Student: A leucine flanked by two asparagines stands out on a loop of this target, a shikimate kinase from Pseudomonadota. A helical minibinder lies against that loop and a nearby, highly charged helix.

The target sequence is: MATHKSLVLVGMMGTGKSTIGKEVAKKLKIEFVDTDILIEDDANLTIAEIFEKNGEKYFRELEEKIFLKIKNDKEKIISVGGGAFINEIIRKKILKEYLSIWLNMDEDLIITRIKRNAKKRPMVDQNDIEKSIKNLKKNRDPIYKLANYQINCNLNSKNKIIEKVIDFYEKNNN

The starting binder is: GFSLKEMEEMLDILREIMVGLDELIERADKAGEDELSEALQQAQIKVFQARKMVKNEYYAKKRAQ

Predicted structure:
């Protein structure tokens, strides 16, 4: 009996995981799940509010709980937050039961996109954002590399990235 | 060849171009202008490649000093 695995997109914030995931799911005619939305729905708070009110440790515990609750009974495309794959429990489940793709984007473009959005939040130090992103990427890339496949987002247009995700999904499920 | 200072300035200019292209891509996408968005994305890829070339030369020269 053929088993069709769902696909999980991993990678840093600002890489377009949800945008790519939605379009891939639409073209494949399967469900799209964004775990950050599931977390916000469960908490009745935005991610930012959860961090502010409950702290990072609480968020990571909720993130793990929500991911483990996702039913793997039908094919879906799942976008997870930037820190989710860093959690060993989440990562081991993804590597055992799912297909995984790292959307790898160069730090300069990630910084550019995050700085543009941060202009709307005046309490954020723009220089600290650059250092934070560089540090996070340096520490996280060795772990993201454990994903089944990697796509270089700086060398491919959005349409090409979508094509590559679909090709990988179909080759590994048919 | 370019000095370290010249390359620093070039890297800043190329970053500014990447930022502008990224904004235009977002606007084209929201407007449903798929051909324009694709053209702008191809331009951004080329600017990224050029910036990487300057960055590689910059660190090679800095390491030699």
């Amino acid at each position: 009996m053929a088993t069709h695995k769902s696909l999980v997109l991993v990678g840093m914030m600002g890489t377009g995981k949800s945008t790519i995931g939605k379009e891939v799911a639409k073209k494949l005619k399967i469900e799209f799940v964004d775990t950050d939305i599931l977390i916000e729905d469960d908490a009745n708070l935005t991610i930012a509010e959860i961090f502010e009110k409950n702290g990072e440790k609480y968020f990571r515990e909720l993130e793990e709980k929500i991911f483990l609750k996702i039913k793997n009974d039908k094919e879906k495309i799942i976008s997870v937050g930037g820190g989710a794959f860093i959690n060993e429990i989440i990562r081991k489940k993804i590597l055992k039961e799912y297909l995984s793709i790292w959307l790898n984007m160069d730090e300069d473009l990630i910084i550019t996109r995050i700085k543009r959005n941060a202009k709307k939040r005046p309490m954020v130090d723009q220089n600290d954002i650059e250092k934070s992103i560089k540090n996070l990427k340096k520490n996280r890339d060795p772990i993201y590399k454990l994903a089944n496949y990697q796509i270089n987002c700086n060398l491919n247009s959005k349409n090409k990235i979508i094509e590559k995700v679909i090709d990988f999904y179909e080759k590994n499920n048919n | 060849g370019f000095s370290l200072k010249e390359m620093e300035e070039m890297l800043d200019i190329l970053r500014e171009i990447m930022v502008g292209l990224d904004e235009l891509i977002e606007r084209a996408d929201k407007a449903g202008e798929d051909e324009l968005s694709e053209a702008l994305q191809q331009a951004q890829i080329k600017v990224f490649q050029a910036r990487k070339m300057v960055k590689n030369e910059y660190y090679a020269k800095k390491r030699a000093q």

Tutor: That leucine is L155. Residues numbered above 100 are the target's, and the lower numbers are the binder's. All structures and outcomes here are computed, not measured in an assay. Each step is compared with the parent, the best design so far.

Student: Is the F48Y variant predicted to bind more poorly than the starting design?

Tutor: No, far better, and it becomes the parent. On binder helix 2, the ring still touches D106, N154 and L155, and now reaches L109. R15 also gains contacts with the target helix. Tyrosine's hydroxyl may suit this partly polar patch.

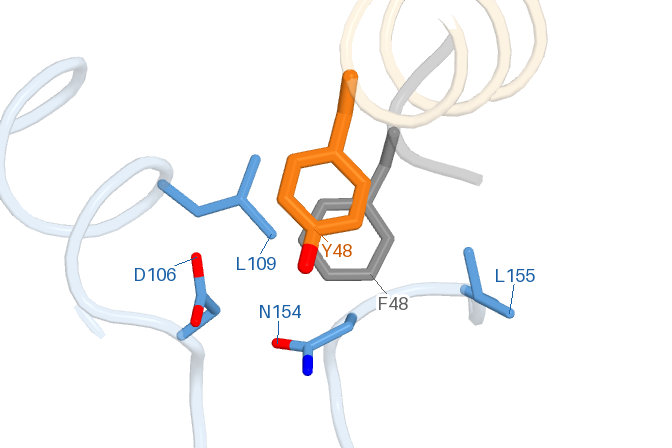
F48Y near D106, L109, N154 and L155, with the old side chain gray, the new one orange and target residues blue. Only one of the repeated predictions is pictured each time, with dashes for its possible hydrogen bonds; the discussion ignores those that don't recur across predictions.

Student: What is the predicted verdict on E23D?

Tutor: Neutral, so the parent stays. Either acid on helix 1 rests against R116, and R15 losing its salt bridge to E130 has no evident cost.

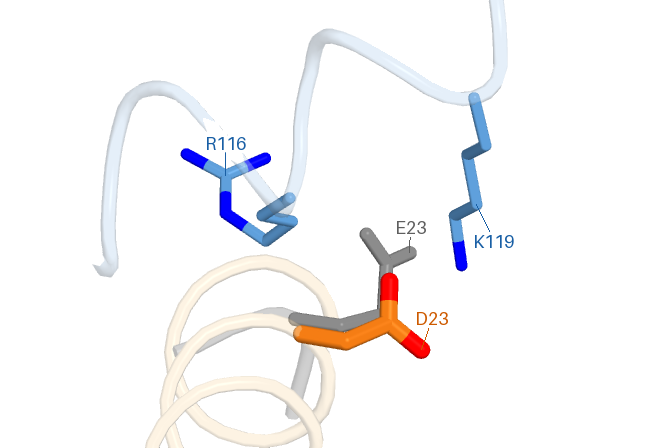
E23D near R116 and K119.

Student: Which is expected to bind more tightly, R15G or the parent?

Tutor: The parent, by far. R15, on helix 1, pairs with D108 and E130, touches I111 and hydrogen-bonds to T112. Glycine offers no side chain and may loosen the helix; no reliable binding arrangement emerges.

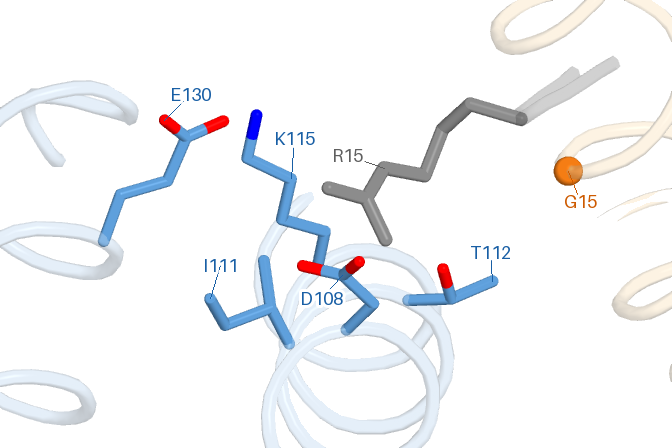
R15G near D108, I111, T112, K115 and E130.

Student: Is predicted binding up, down or flat after E26H with E33D?

Tutor: Up, and both carry forward. H26 stays against R116 without the glutamate's salt bridge, and D22 loses its bridge to R113. Loop position 33 makes no lasting contact either way. The contacts don't explain the gain, and neither swap can claim it alone.

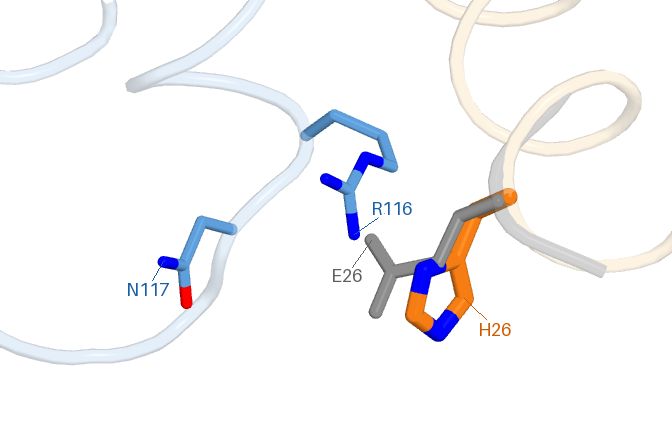
E26H near R116 and N117.

Student: Does M18K with E23D make a poorer binder in the model?

Tutor: Yes, much poorer. K18 trades methionine's packing on T112 for L109 and salt bridges to D106 and D108, while R15 loses D108 and I111. D23 only grazes R116. E23D was harmless earlier, so suspicion falls on lysine, perhaps competing with R15.

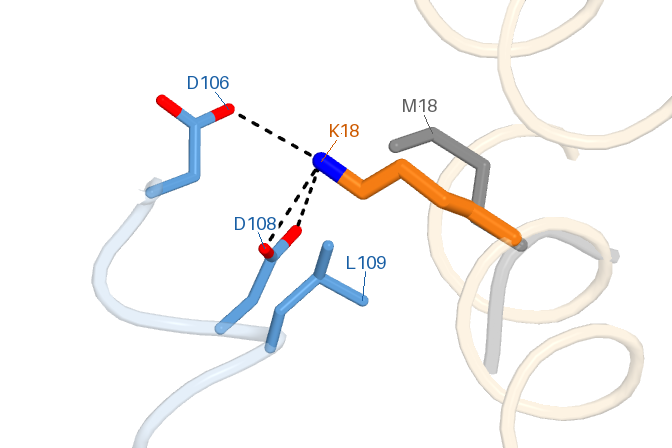
M18K near D106, D108 and L109, with the old binder overlaid on the new pose.

Student: And the computed verdict on V19I with Q44N?

Tutor: Neutral, so neither is kept. Isoleucine on helix 1 retains valine's contacts with T112 and R116 and adds K115, though D22 stops packing against R113. Position 44 goes from brushing T112 to no lasting contact.

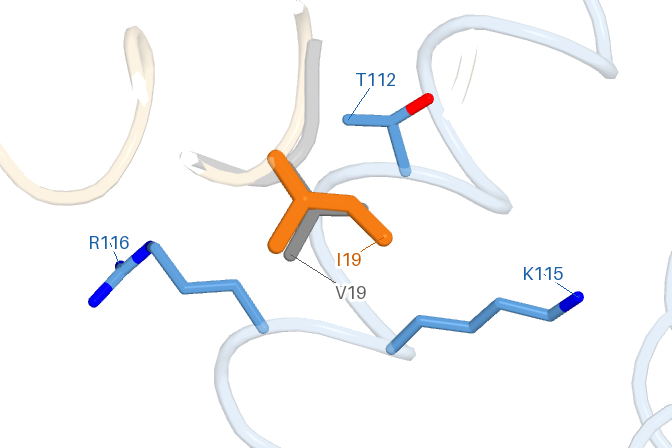
V19I near T112, K115 and R116.

Student: Between Q49L and the parent, which does the model favor?

Tutor: Neither, and the parent stays. Both side chains lie against L155, so extra hydrophobicity here apparently adds little.

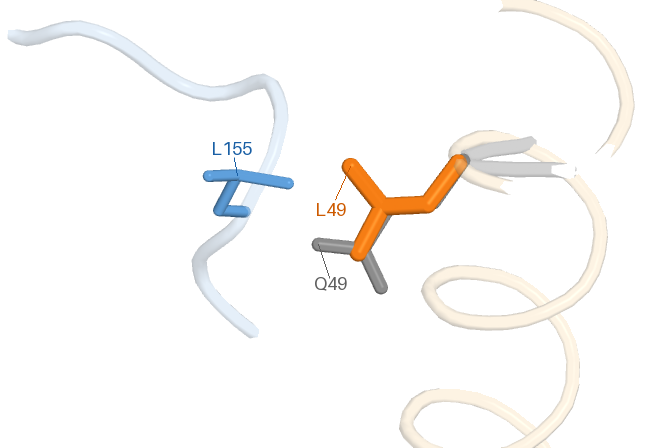
Q49L near L155.

Student: Which way does predicted binding move after Y48W?

Tutor: Sharply down. Tryptophan keeps D106, N154 and L155 but misses L109, which M18 now touches. The larger ring probably cannot sit as tyrosine does.

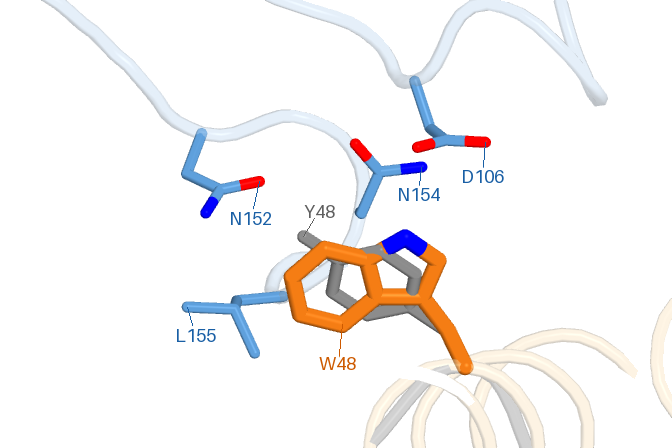
Y48W near D106, N152, N154 and L155, with the old binder overlaid on the new pose.

Student: Is V19S expected to be a poorer binder?

Tutor: Yes, by a wide margin. Valine packs against T112 and R116, whereas serine hardly reaches T112, and R15 loses its hold on I111 and T112. A small polar group probably leaves this spot underfilled.

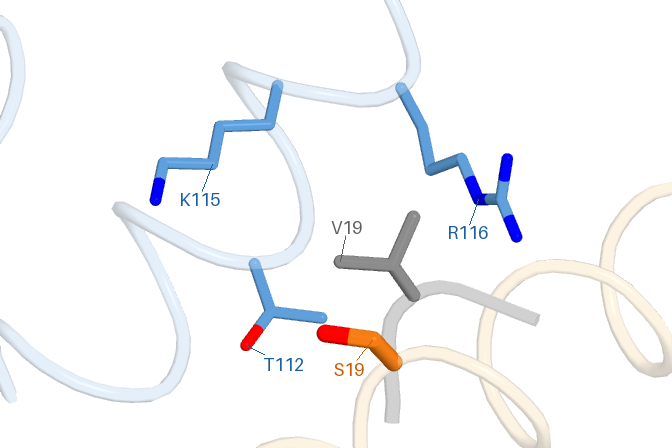
V19S near T112, K115 and R116.

Student: How do the predictions judge M18L?

Tutor: Strongly detrimental. Leucine leaves T112 and only skims L109, and R15 again loses D108 and I111. Since lysine brings similar losses, methionine's flexible, unbranched and uncharged chain may be what fits.

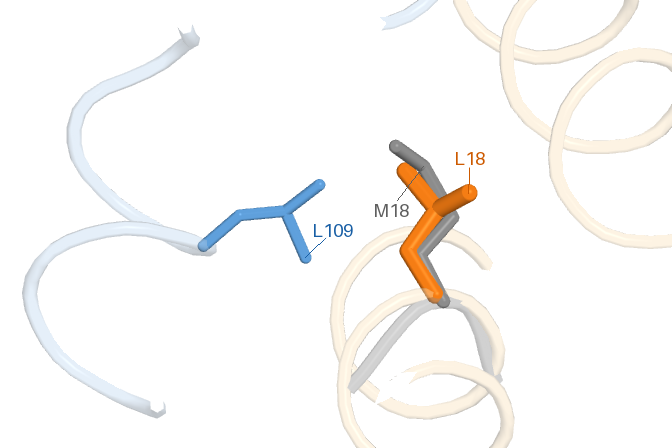
M18L near L109, with the old binder overlaid on the new pose.

Student: Which is modelled to bind more tightly, R15M or the parent?

Tutor: R15M, the new parent. Methionine gives up arginine's salt bridges and hydrogen bonds but packs against D108, T112 and K115. V19 gains K115, while D22 gains T112 and bridges to R113 again. Removing a positive charge beside K115 while keeping a long chain plausibly helps.

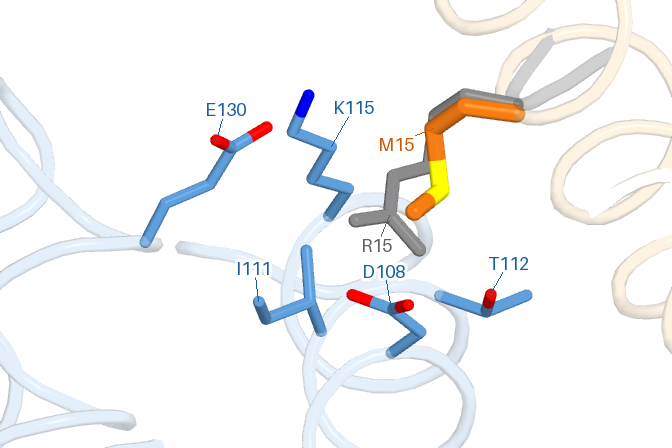
R15M near D108, I111, T112, K115 and E130.

Student: Up, down or flat for V19F with Q41K, as predicted?

Tutor: Far down, with no dependable placement of the binder. V19 had nestled among T112, K115 and R116, and Q41, on helix 2, had hydrogen-bonded to the K158 backbone. Phenylalanine may crowd the helix, or lysine may repel K158; this step cannot separate them.

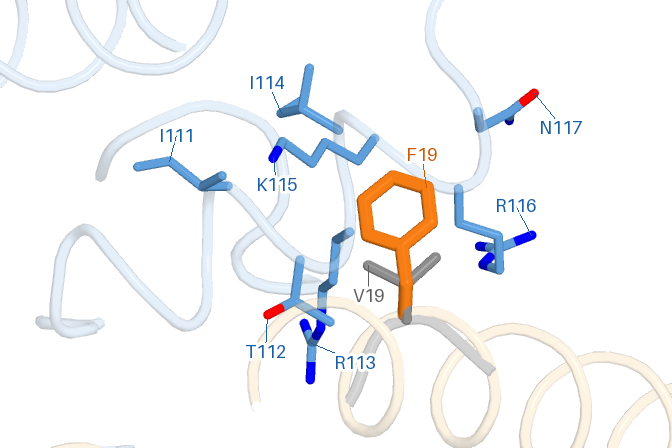
V19F near T112, K115 and R116, with the variant overlaid on the earlier design's pose.

Student: Does Y48K bind more poorly in the predictions?

Tutor: Yes, far more poorly, and the model finds no convincing complex. Despite the acidic D106 nearby, lysine seems unable to replace a ring spanning L109 and L155.

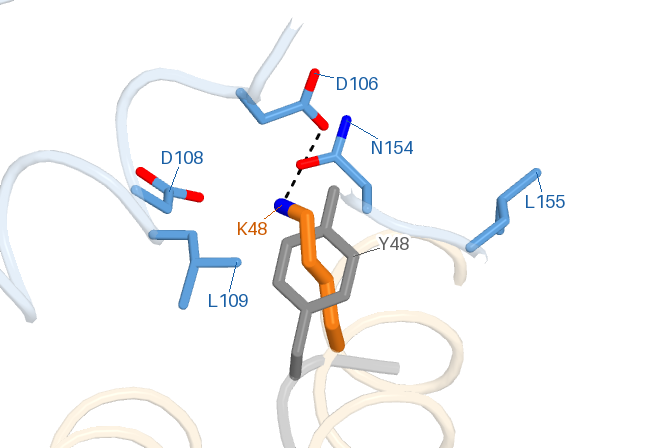
Y48K near D106, D108, L109, N154 and L155.

Student: What is the modelled verdict on M15Y?

Tutor: Heavily detrimental. Tyrosine touches D108 and hydrogen-bonds to T112 but loses K115. M18 comes off T112, and V19 off K115 and R116, suggesting that the rigid ring displaces helix 1.

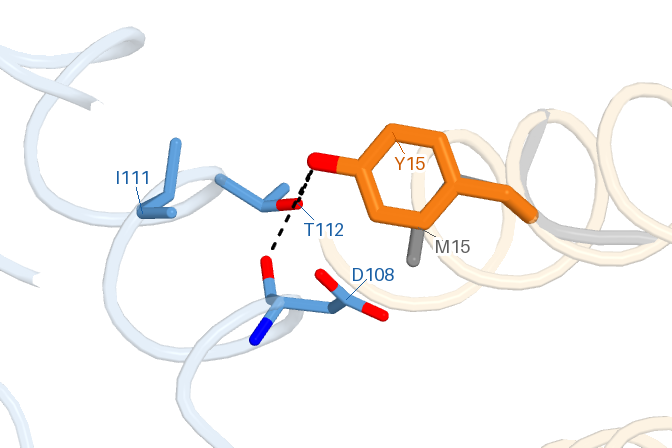
M15Y near D108, I111 and T112, with the old binder overlaid on the new pose.

Student: Compare Q41H plus Q42G with the parent: which is predicted to hold more tightly?

Tutor: The parent, by far. Position 41's backbone hydrogen bond moves from K158 to N156, and position 42 loses its faint touch on S157. The D29 bridge to K158 and the E38 bond to N159 disappear too. Glycine could also weaken helix 2, so either swap may be responsible.

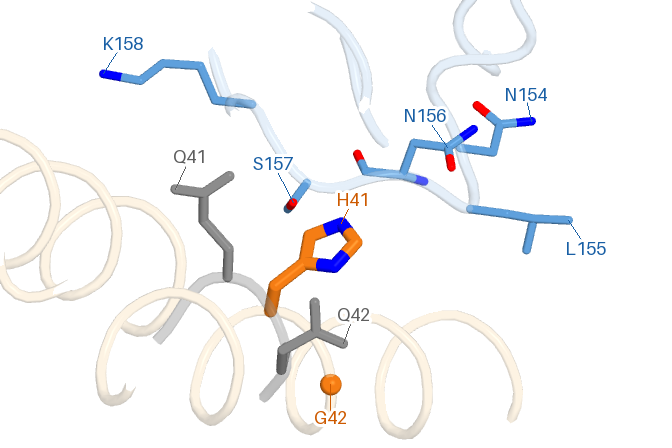
Q41H and Q42G near N156, S157 and K158.

Student: Does computed binding rise, fall or hold after D22E with Q41N?

Tutor: It falls steeply. E22 still bridges to R113 but no longer to R116. N41 keeps the bond to K158's backbone but stops packing against that residue. Both swaps preserve chemistry, so length probably matters at one or both positions.

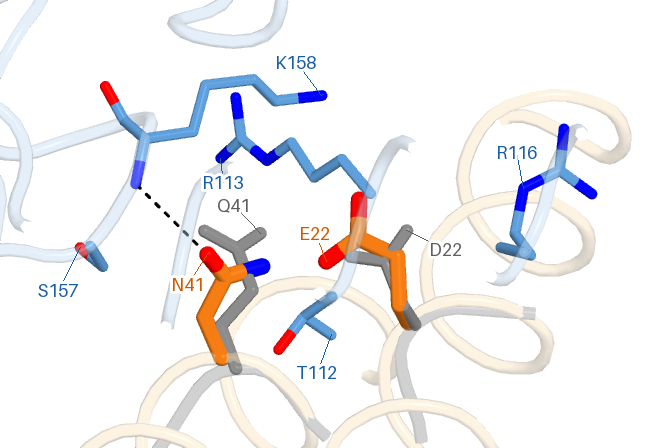
D22E and Q41N near T112, R113, R116, S157 and K158.

Student: Is E23I with Q41F a poorer predicted binder?

Tutor: Yes, much poorer. I23 touches R116 and K119 but cannot form the salt bridge E23 makes to R116 in this parent. F41 lies along L155, N156 and S157 without bonding to K158, and E38 loses its bonds to S157 and N159. The added packing apparently fails to repay the lost polar contacts, though the blame can't be divided.

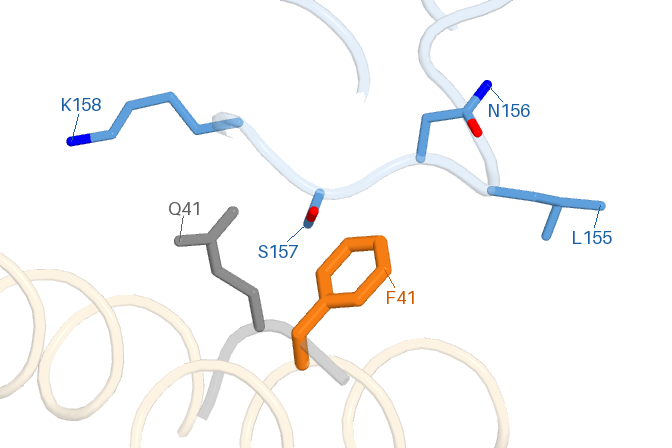
Q41F near L155, N156, S157 and K158.

Student: Which design comes out best overall?

Tutor: The one carrying F48Y, E26H, E33D and R15M. It is predicted to bind far better than the start, with a confidently modelled interface.

Its sequence is: GFSLKEMEEMLDILMEIMVGLDELIHRADKAGDDELSEALQQAQIKVYQARKMVKNEYYAKKRAQ

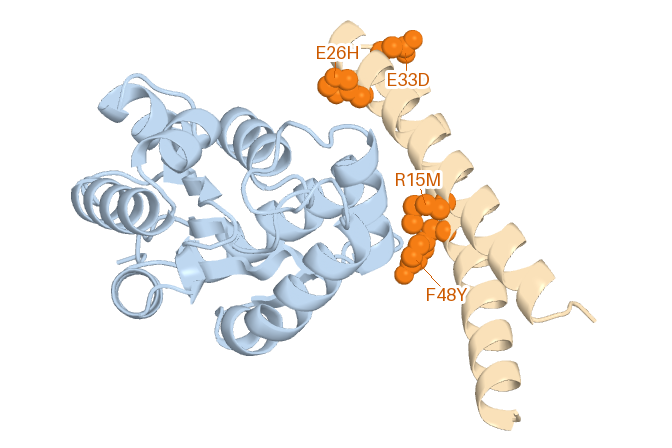
The whole final complex, with the target pale blue, the binder pale orange and side chains that differ from the start as orange spheres.

Student: So what does this target want from a binder?

Tutor: The predictions favor tyrosine at 48, spanning L109 and L155, with I45 also against L155. Along the target helix around T112, they favor flexible methionines at 15 and 18 and a compact hydrophobic residue at 19, valine or probably isoleucine.

Complementary charges surround that packing: D22 and E23 face the target's arginines, D29 meets K158, and R51 and K55 meet D108, though those last three are never varied. H26 is favored only as part of a pair. Glutamine at 41 looks worth keeping for the K158 backbone, beside E38's hydrogen bonds, although every swap at 41 comes with a second change. Position 49 accepts glutamine or leucine.

The predictions argue against glycine or tyrosine at 15, leucine and probably lysine at 18, serine and possibly phenylalanine at 19, and tryptophan or lysine at 48. Even on this charged surface, side-chain fit seems to count for more than adding salt bridges.